Researcher: Let's start with the two chains. The target is a DUF7673 domain-containing protein from Rhodanobacter, and the binder is a designed minibinder of 78 residues.

Target sequence: MAIPDLSVIISAPAEHDPTQPTPEELAAMHHLAEVALGNSGQASRCANFLLAWADADSFGAYDPTDIWACDPTVIRDTVTVFGLIARVSECPELLDPTIRDELAAIATKWRR
Starting binder: MSYEELFEEGLEVIKAVKAEGGSYESLKALRKVARELIRGMPPEEVKEAAREALEVAEEYPGPGAEAAKRWLRKVLEL

In silico complex, binder last:
Amino acid sequence: MAIPDLSVIISAPAEHDPTQPTPEELAAMHHLAEVALGNSGQASRCANFLLAWADADSFGAYDPTDIWACDPTVIRDTVTVFGLIARVSECPELLDPTIRDELAAIATKWRR
Amino acid sequence: MSYEELFEEGLEVIKAVKAEGGSYESLKALRKVARELIRGMPPEEVKEAAREALEVAEEYPGPGAEAAKRWLRKVLEL
């Protein structure tokens, strides 16, 4: 049996930089920010998640059972973003500075 | 230097400190300065965070710590 040329097989499509958010992760975090600025019953729960990630010292911790009161799409996005947090270990504004204005608005709306 | 230029340098500094195994507390202090820059906080507040982060950076050696100190001294000129 001939050994195939592994350089061709292993030359997978360009891998995403593991220190950076994926497009799916960016979409998830911005969708959660949109929900947090809305008027739905789950808006405060998305705000709790995002603000705790941004600065728990200032905004308080997140209760993970908040996810129980969220729609399936918000649940999926929350899990996606939590995976991002675990992988890159970085604050949202430092990962994606474009979230700055949304986070400021969320903090204003939900600050205690 | 502008807040934006200082923020972009801060991102590179934080990457360097992470790569050399900087402590959770070191990184937390540097991140606070970067967050205050991107949030547009008053210079007095940003400089206070920078002084705190500089104190932490003085406690350990390494090229990341040296880069952090150079960056923080620039922040202190605001």

How does the starting design sit?

Modeller: Its first two helices make the contacts. On helix 1, the binder's F7 and L11 rest against the target's L94, F7 also reaches P97, and K18 pairs with the acidic E90. On helix 2, R31 also pairs with E90, K28 with D57, R35 with D55, and R39 with D55 and E93. I38 lies against E93 and R100. So the target offers a greasy patch around L94, ringed by acidic residues. Structures and outcomes alike are computed, with each effect on binding read from how a structure prediction model scores the interface; nothing here is measured, and whether any design really binds is unknown.

Researcher: The first step pairs two edits on helix 2, A29→K and R31→N. One adds a positive charge, the other removes one. What happens?

Modeller: Predicted affinity is higher, so both edits join the baseline. K29 touches nothing on the target, as A29 before it. R31 made a salt bridge with the target's E90 and a side-chain hydrogen bond to the backbone of S89. N31 gives up the salt bridge but bonds to the backbones of both S89 and C91, while the binder's K15 now pairs with E90. A plausible reason is that a short polar side chain suits these exposed backbone groups, though the two edits aren't separated.

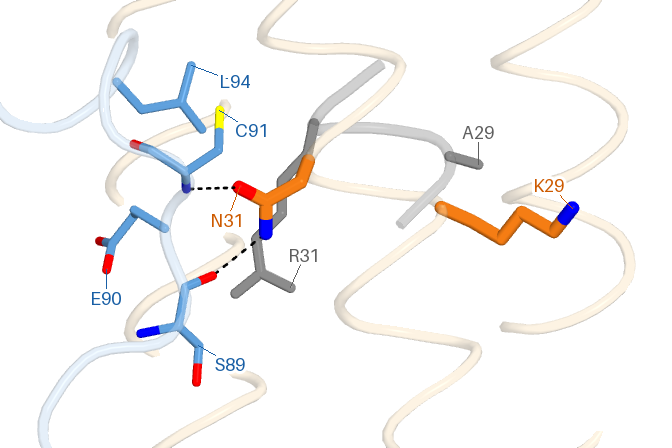
Close-up of R31→N with A29→K, old side chains in gray and new ones in orange, with the target's S89, E90, C91 and L94 in blue. Only one of the repeated predictions is pictured each time, with dashes for its possible hydrogen bonds; only those that persist from model to model count as bonds in the text.

Researcher: Next is Y24→H, near the start of helix 2: one aromatic ring for a smaller, more polar one.

Modeller: The edited design ranks higher, and H24 is carried forward. Neither Y24 nor H24 has a steady contact with the target, so the contacts don't explain the gain.

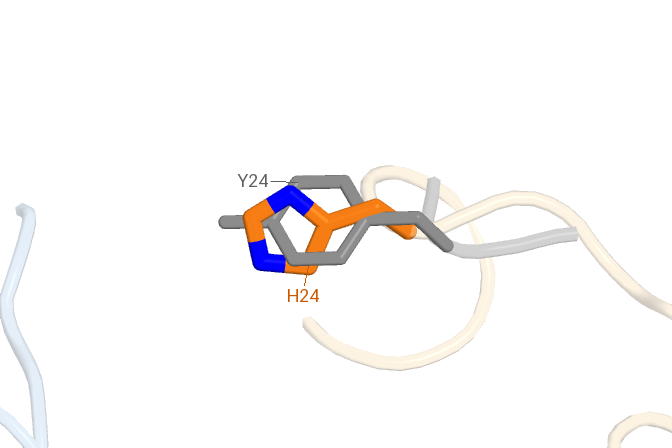
Close-up of Y24→H, with no target residue close enough to be drawn.

Researcher: Now K15→T on helix 1, together with N31→R, which restores the starting residue at 31.

Modeller: The predicted effect is strongly negative, and the baseline stays put. K15 touched the target's T19 and paired with E90, and N31 held the backbones of S89 and C91. With both edits in, the model no longer places the binder with confidence, so there are no new contacts to interpret. Losing the positive charge at 15, opposite E90, may contribute, but the step can't say which edit matters more.

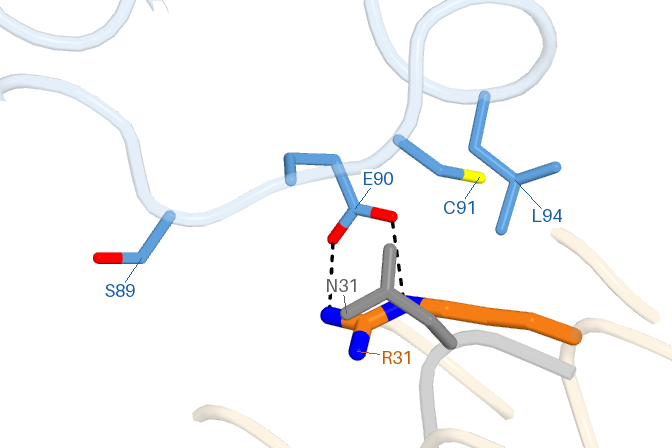
Close-up of N31→R, with the target's S89, E90, C91 and L94.

Researcher: What about I14→F alone, on helix 1? It's still hydrophobic, but larger and aromatic.

Modeller: It is predicted to bind much more weakly, so I14 stays. I14 lay against the target's S89 and E90; F14 meets E90 and L94 instead. Around it, the binder's L11 loses L94, K15 loses its salt bridge with E90, and K18 loses S89. The ring is probably too bulky for this spot.

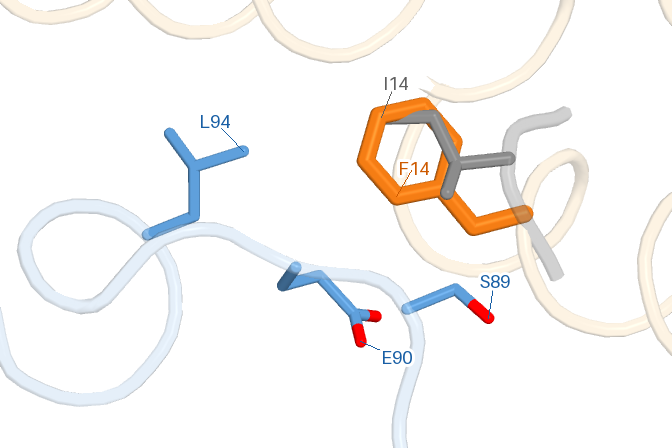
Close-up of I14→F, with the target's S89, E90 and L94.

Researcher: A triple step follows: G10→A and L11→A on helix 1, and R39→Y on helix 2.

Modeller: Predicted affinity is far higher, and all three edits enter the baseline. A10 now rests on the target's L94, where G10 touched nothing. L11 had packed there, and A11 makes only marginal contact. R39 had a salt bridge with E93; Y39 hydrogen-bonds to E93 and to the backbone of R100, and lies against E93, R100 and A104. The binder's K32 also gains a salt bridge with D55 and a hydrogen bond to S58. Tyrosine may suit position 39 because it offers both an aromatic face and a polar hydroxyl, but the gain belongs to the three edits together.

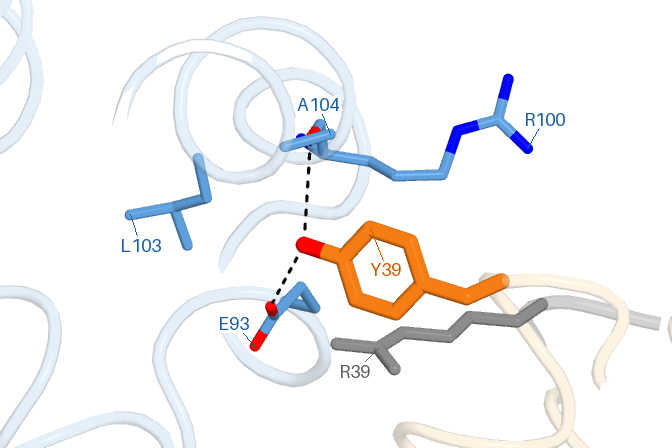
Close-up of R39→Y, with the target's E93, R100, L103 and A104.

Researcher: On that new baseline, consider I38→R, one turn before the end of the helix 2 contacts.

Modeller: This one ranks lower, and I38 is kept. I38 packs on the target's E93, P97 and R100, and its backbone hydrogen-bonds to R100. R38 keeps that backbone bond and gains a side-chain bond to the backbone of P97, but it stops packing on P97 and brings its positive charge close to that of R100. Repulsion between like charges is the likely cost.

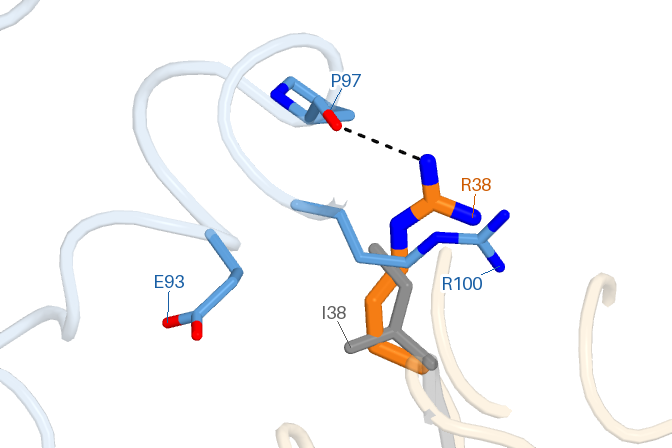
Close-up of I38→R, with the target's E93, P97 and R100.

Researcher: And R35→Q, also on helix 2? The side chain stays polar but loses its charge.

Modeller: Predicted affinity is lower, so R35 remains. R35 forms salt bridges with the target's D55 and E93 and packs on A54, C91 and E93. Q35 still hydrogen-bonds to E93 and to the backbone of A54, yet both salt bridges are gone. In so acidic a corner, the missing positive charge is a reasonable explanation.

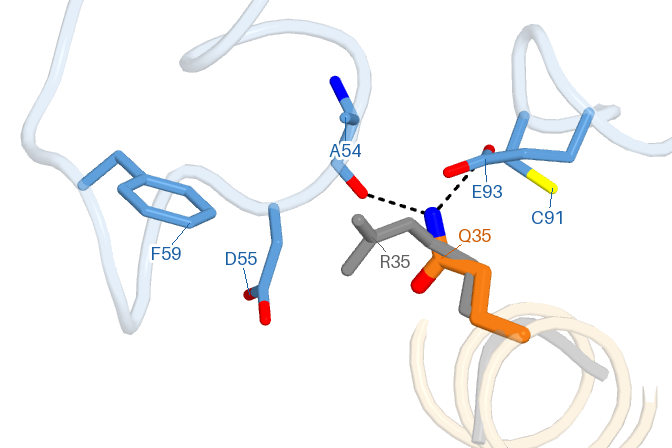
Close-up of R35→Q, with the target's A54, D55, F59, C91 and E93.

Researcher: Three edits together now: I14→L on helix 1, with N31→I and A34→T on helix 2.

Modeller: The predicted effect is large and negative; the baseline is unchanged. I31 packs on the target's C91 but loses N31's hydrogen bonds to the backbones of S89 and C91. L14 makes only slight contact where I14 packed on S89, and T34 still meets L94, as A34 did. The binder's F7 and A10 both come away from L94. An aliphatic side chain at 31 can't replace those hydrogen bonds, which may be part of the loss.

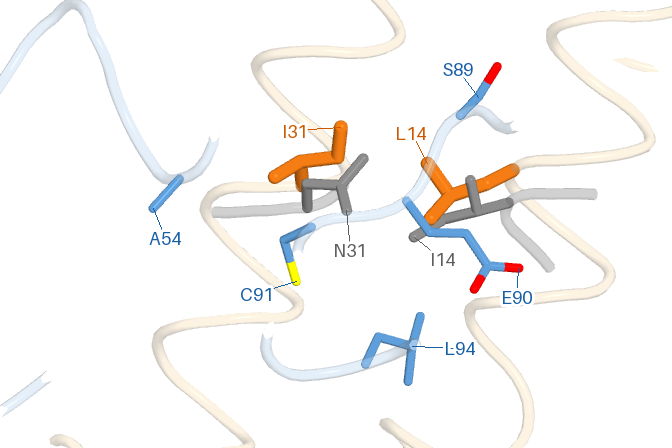
Close-up of N31→I and I14→L, with the target's A54, S89, E90, C91 and L94.

Researcher: Another triple: A11→I and I14→A on helix 1, and I38→V on helix 2. All of these stay nonpolar.

Modeller: It is predicted to bind far more weakly, and none of the edits is kept. I11 packs on the target's L94, more firmly than A11 did. A14 touches E90 rather than S89, V38 loses P97 while keeping E93 and R100, and the binder's K15 loses its salt bridge with E90. The smaller side chains at 14 and 38 may fill their places less well, though the step doesn't separate them from I11.

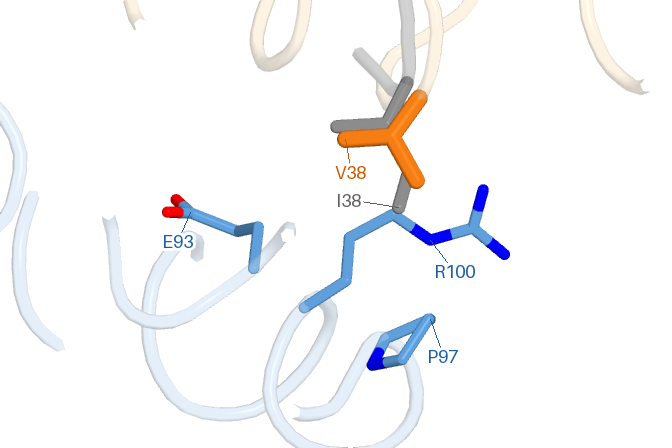
Close-up of I38→V, with the target's E93, P97 and R100.

Researcher: Next, three on helix 2: K28→E, N31→F and I38→R.

Modeller: This version ranks far lower, so the baseline holds. The binder can't be placed confidently, and the new contacts can't be read. What was at stake is clear: K28's salt bridge with the target's D57, N31's bonds to the backbones of S89 and C91, and I38's packing. Putting a negative charge opposite D57 should be unfavorable, but the blame can't be divided.

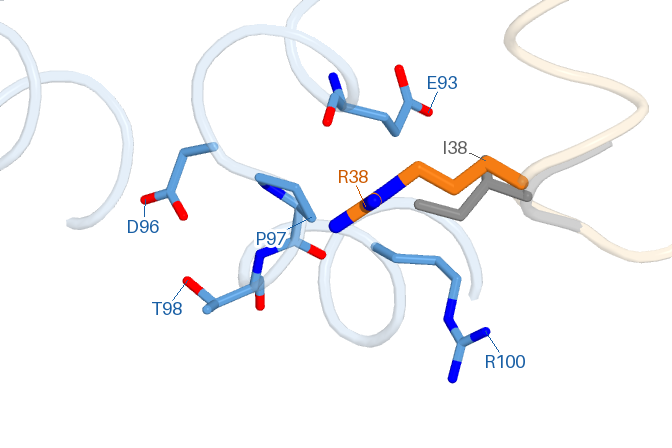
Close-up of I38→R laid onto the earlier design's pose, with the target's E93, D96, P97, T98 and R100.

Researcher: A10→D on helix 1 with I38→Q on helix 2?

Modeller: Predicted affinity is much lower, and the baseline keeps A10 and I38. Again no reliable placement emerges. A10 rests on the target's L94 and I38 packs on E93, P97 and R100, so both edits put polar groups where nonpolar ones sat. That mismatch is a likely contributor.

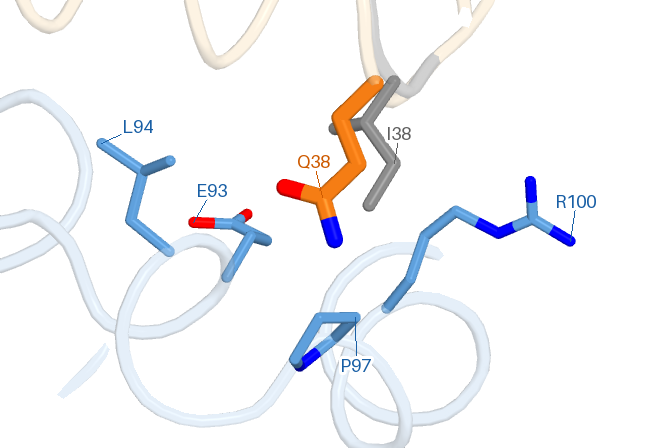
Close-up of I38→Q laid onto the earlier design's pose, with the target's E93, L94, P97 and R100.

Researcher: Then R35→K, which keeps the charge, with I38→A, which trims the side chain.

Modeller: The predicted effect is sharply negative, and neither edit is adopted. K35 still packs on the target's A54, C91 and E93, but R35's salt bridges with D55 and E93 disappear. A38 meets only R100, and the binder's K32 loses its salt bridge with D55. Alanine is probably too small to cover what isoleucine covers, but K35 may share the blame.

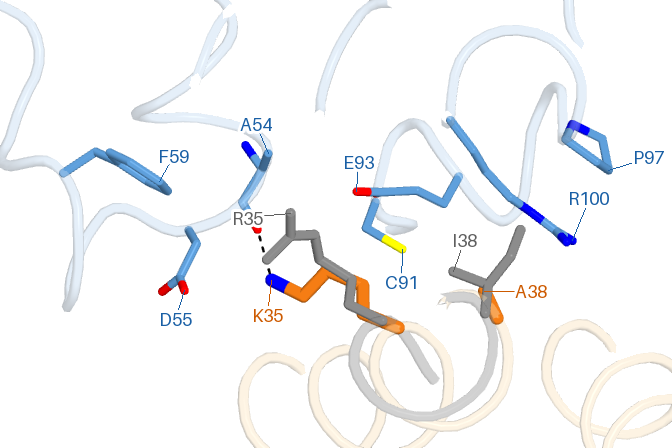
Close-up of R35→K and I38→A, with the target's A54, D55, F59, C91, E93, P97 and R100.

Researcher: N31→M by itself, then: a flexible, nonpolar side chain.

Modeller: It ranks far lower, and N31 stays. M31 still packs on the target's E90 and C91, but the hydrogen bonds to the backbones of S89 and C91 vanish. The binder's K18 gains a salt bridge with E90, which evidently doesn't compensate. Since this edit stands alone, it is the cleanest hint that position 31 needs a polar side chain.

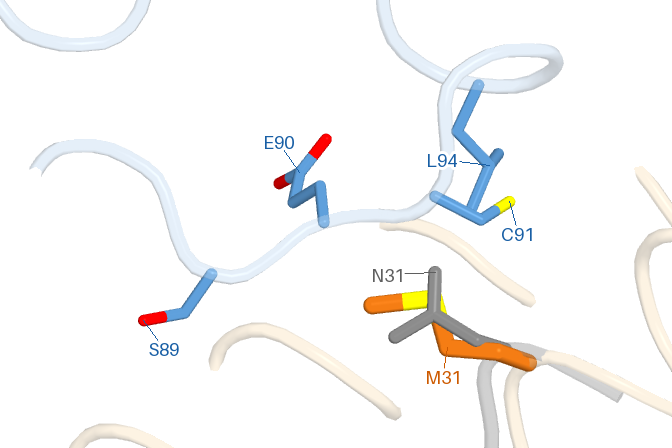
Close-up of N31→M, with the target's S89, E90, C91 and L94.

Researcher: K18→Y at the end of helix 1's contacts, along with R35→S on helix 2?

Modeller: This pair is predicted to bind much more weakly; the baseline stands. Y18 still packs on the target's V88 and S89 but loses K18's hydrogen bond to S89. S35 keeps a hydrogen bond to E93, without R35's packing or its salt bridges with D55 and E93. Serine is short and uncharged, a poor stand-in for arginine here.

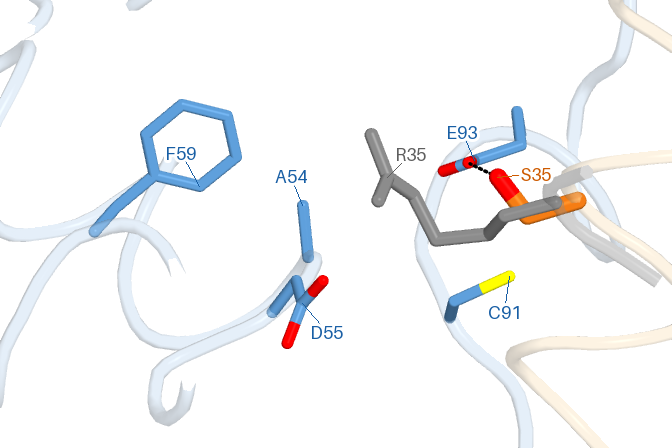
Close-up of R35→S, with the target's A54, D55, F59, C91 and E93.

Researcher: K18→M again touches helix 1, paired with A34→F on helix 2.

Modeller: Predicted affinity falls a long way, so both edits are dropped. The whole binder shifts on the target. M18 has no steady contact, F34 packs on E93 and L94, and the binder's F7 and A10 lose L94. R70 and W71, from outside the first two helices, now touch the target instead. The large ring at 34 may push the helices out of place.

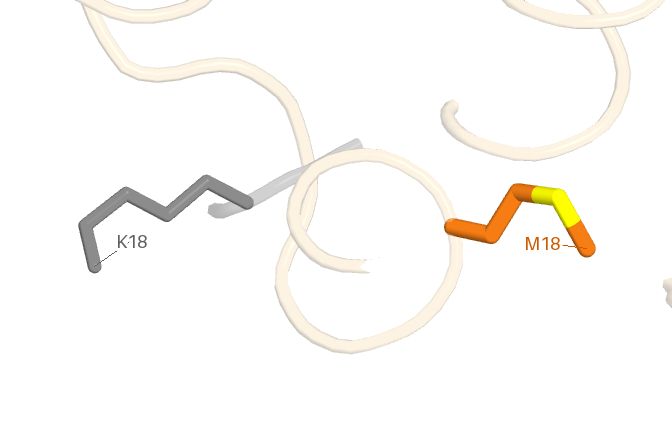
Close-up of K18→M, the old binder laid onto the new pose, with no target residue close enough to be drawn.

Researcher: A11→Y on helix 1, with N31→E and Y39→E on helix 2?

Modeller: The predicted effect is strongly negative, and the baseline is untouched. The model finds no dependable placement. N31 and Y39 sit beside the target's E90 and E93, so two new negative charges would face acidic residues, and repulsion is a fair inference. Y11's share is unknown.

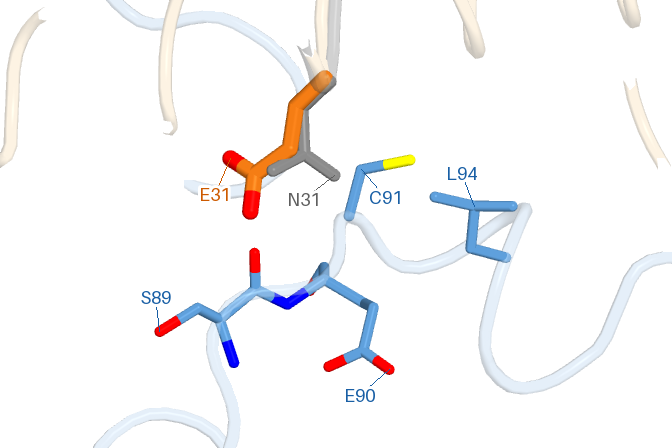
Close-up of N31→E laid onto the earlier design's pose, with the target's S89, E90, C91 and L94.

Researcher: And L27→Y with Y39→L, both on helix 2?

Modeller: The pair ranks far lower, leaving the baseline as it was. Y27 packs on the target's S89, just as L27 did. L39 only grazes R100, losing Y39's hydrogen bonds to E93 and to the backbone of R100. Leucine has no polar group to replace them, which probably hurts, although Y27 came along too.

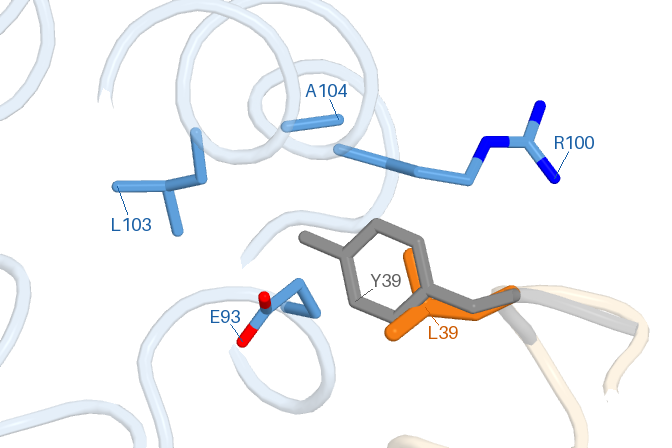
Close-up of Y39→L, with the target's E93, R100, L103 and A104.

Researcher: So which design stands as the overall best?

Modeller: The one reached with G10→A, L11→A and R39→Y, which also carries Y24→H, A29→K and R31→N. It ranks far higher than the starting design, and its predicted interface is confident.

Final binder: MSYEELFEEAAEVIKAVKAEGGSHESLKKLNKVARELIYGMPPEEVKEAAREALEVAEEYPGPGAEAAKRWLRKVLEL

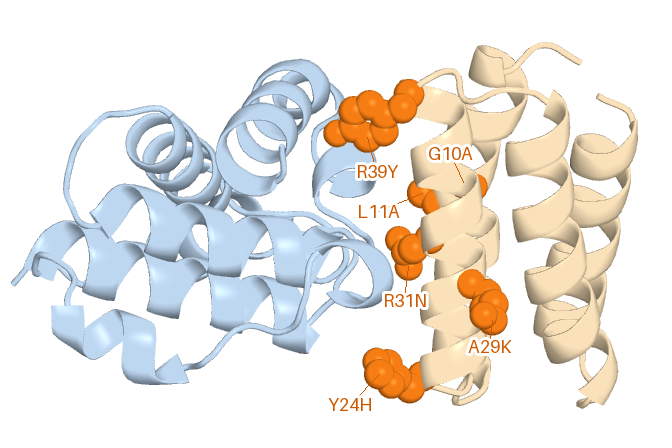
The whole final complex, target in pale blue and binder in pale orange, with the side chains that differ from the start as orange spheres.

Researcher: What does this target want from a binder?

Modeller: The predictions favor two helices that set small and medium nonpolar side chains against the target's L94, within a frame of polar and positive ones. At binder position 31, asparagine is favored for its bonds to the backbones of S89 and C91; methionine alone costs a lot. Position 35 favors arginine, facing D55 and E93: glutamine alone is worse, and lysine and serine fare badly in combinations. Position 38 favors isoleucine. Arginine alone is worse there, near R100, and valine, alanine and glutamine all appear in losing combinations.

Position 14 also favors isoleucine over the bulkier phenylalanine. Tyrosine at 39 looks valuable for E93 and R100, though it was never tested alone. Alanine at 10 and 34 fits beside L94, and lysines at 15, 28 and 32 suit the acidic E90, D57 and D55, with less certainty because their edits, where tried, came in company. What to avoid, on these predictions, is negative charge facing the acidic rim, positive charge beside R100, and oversized side chains in the tight spots between helix and target.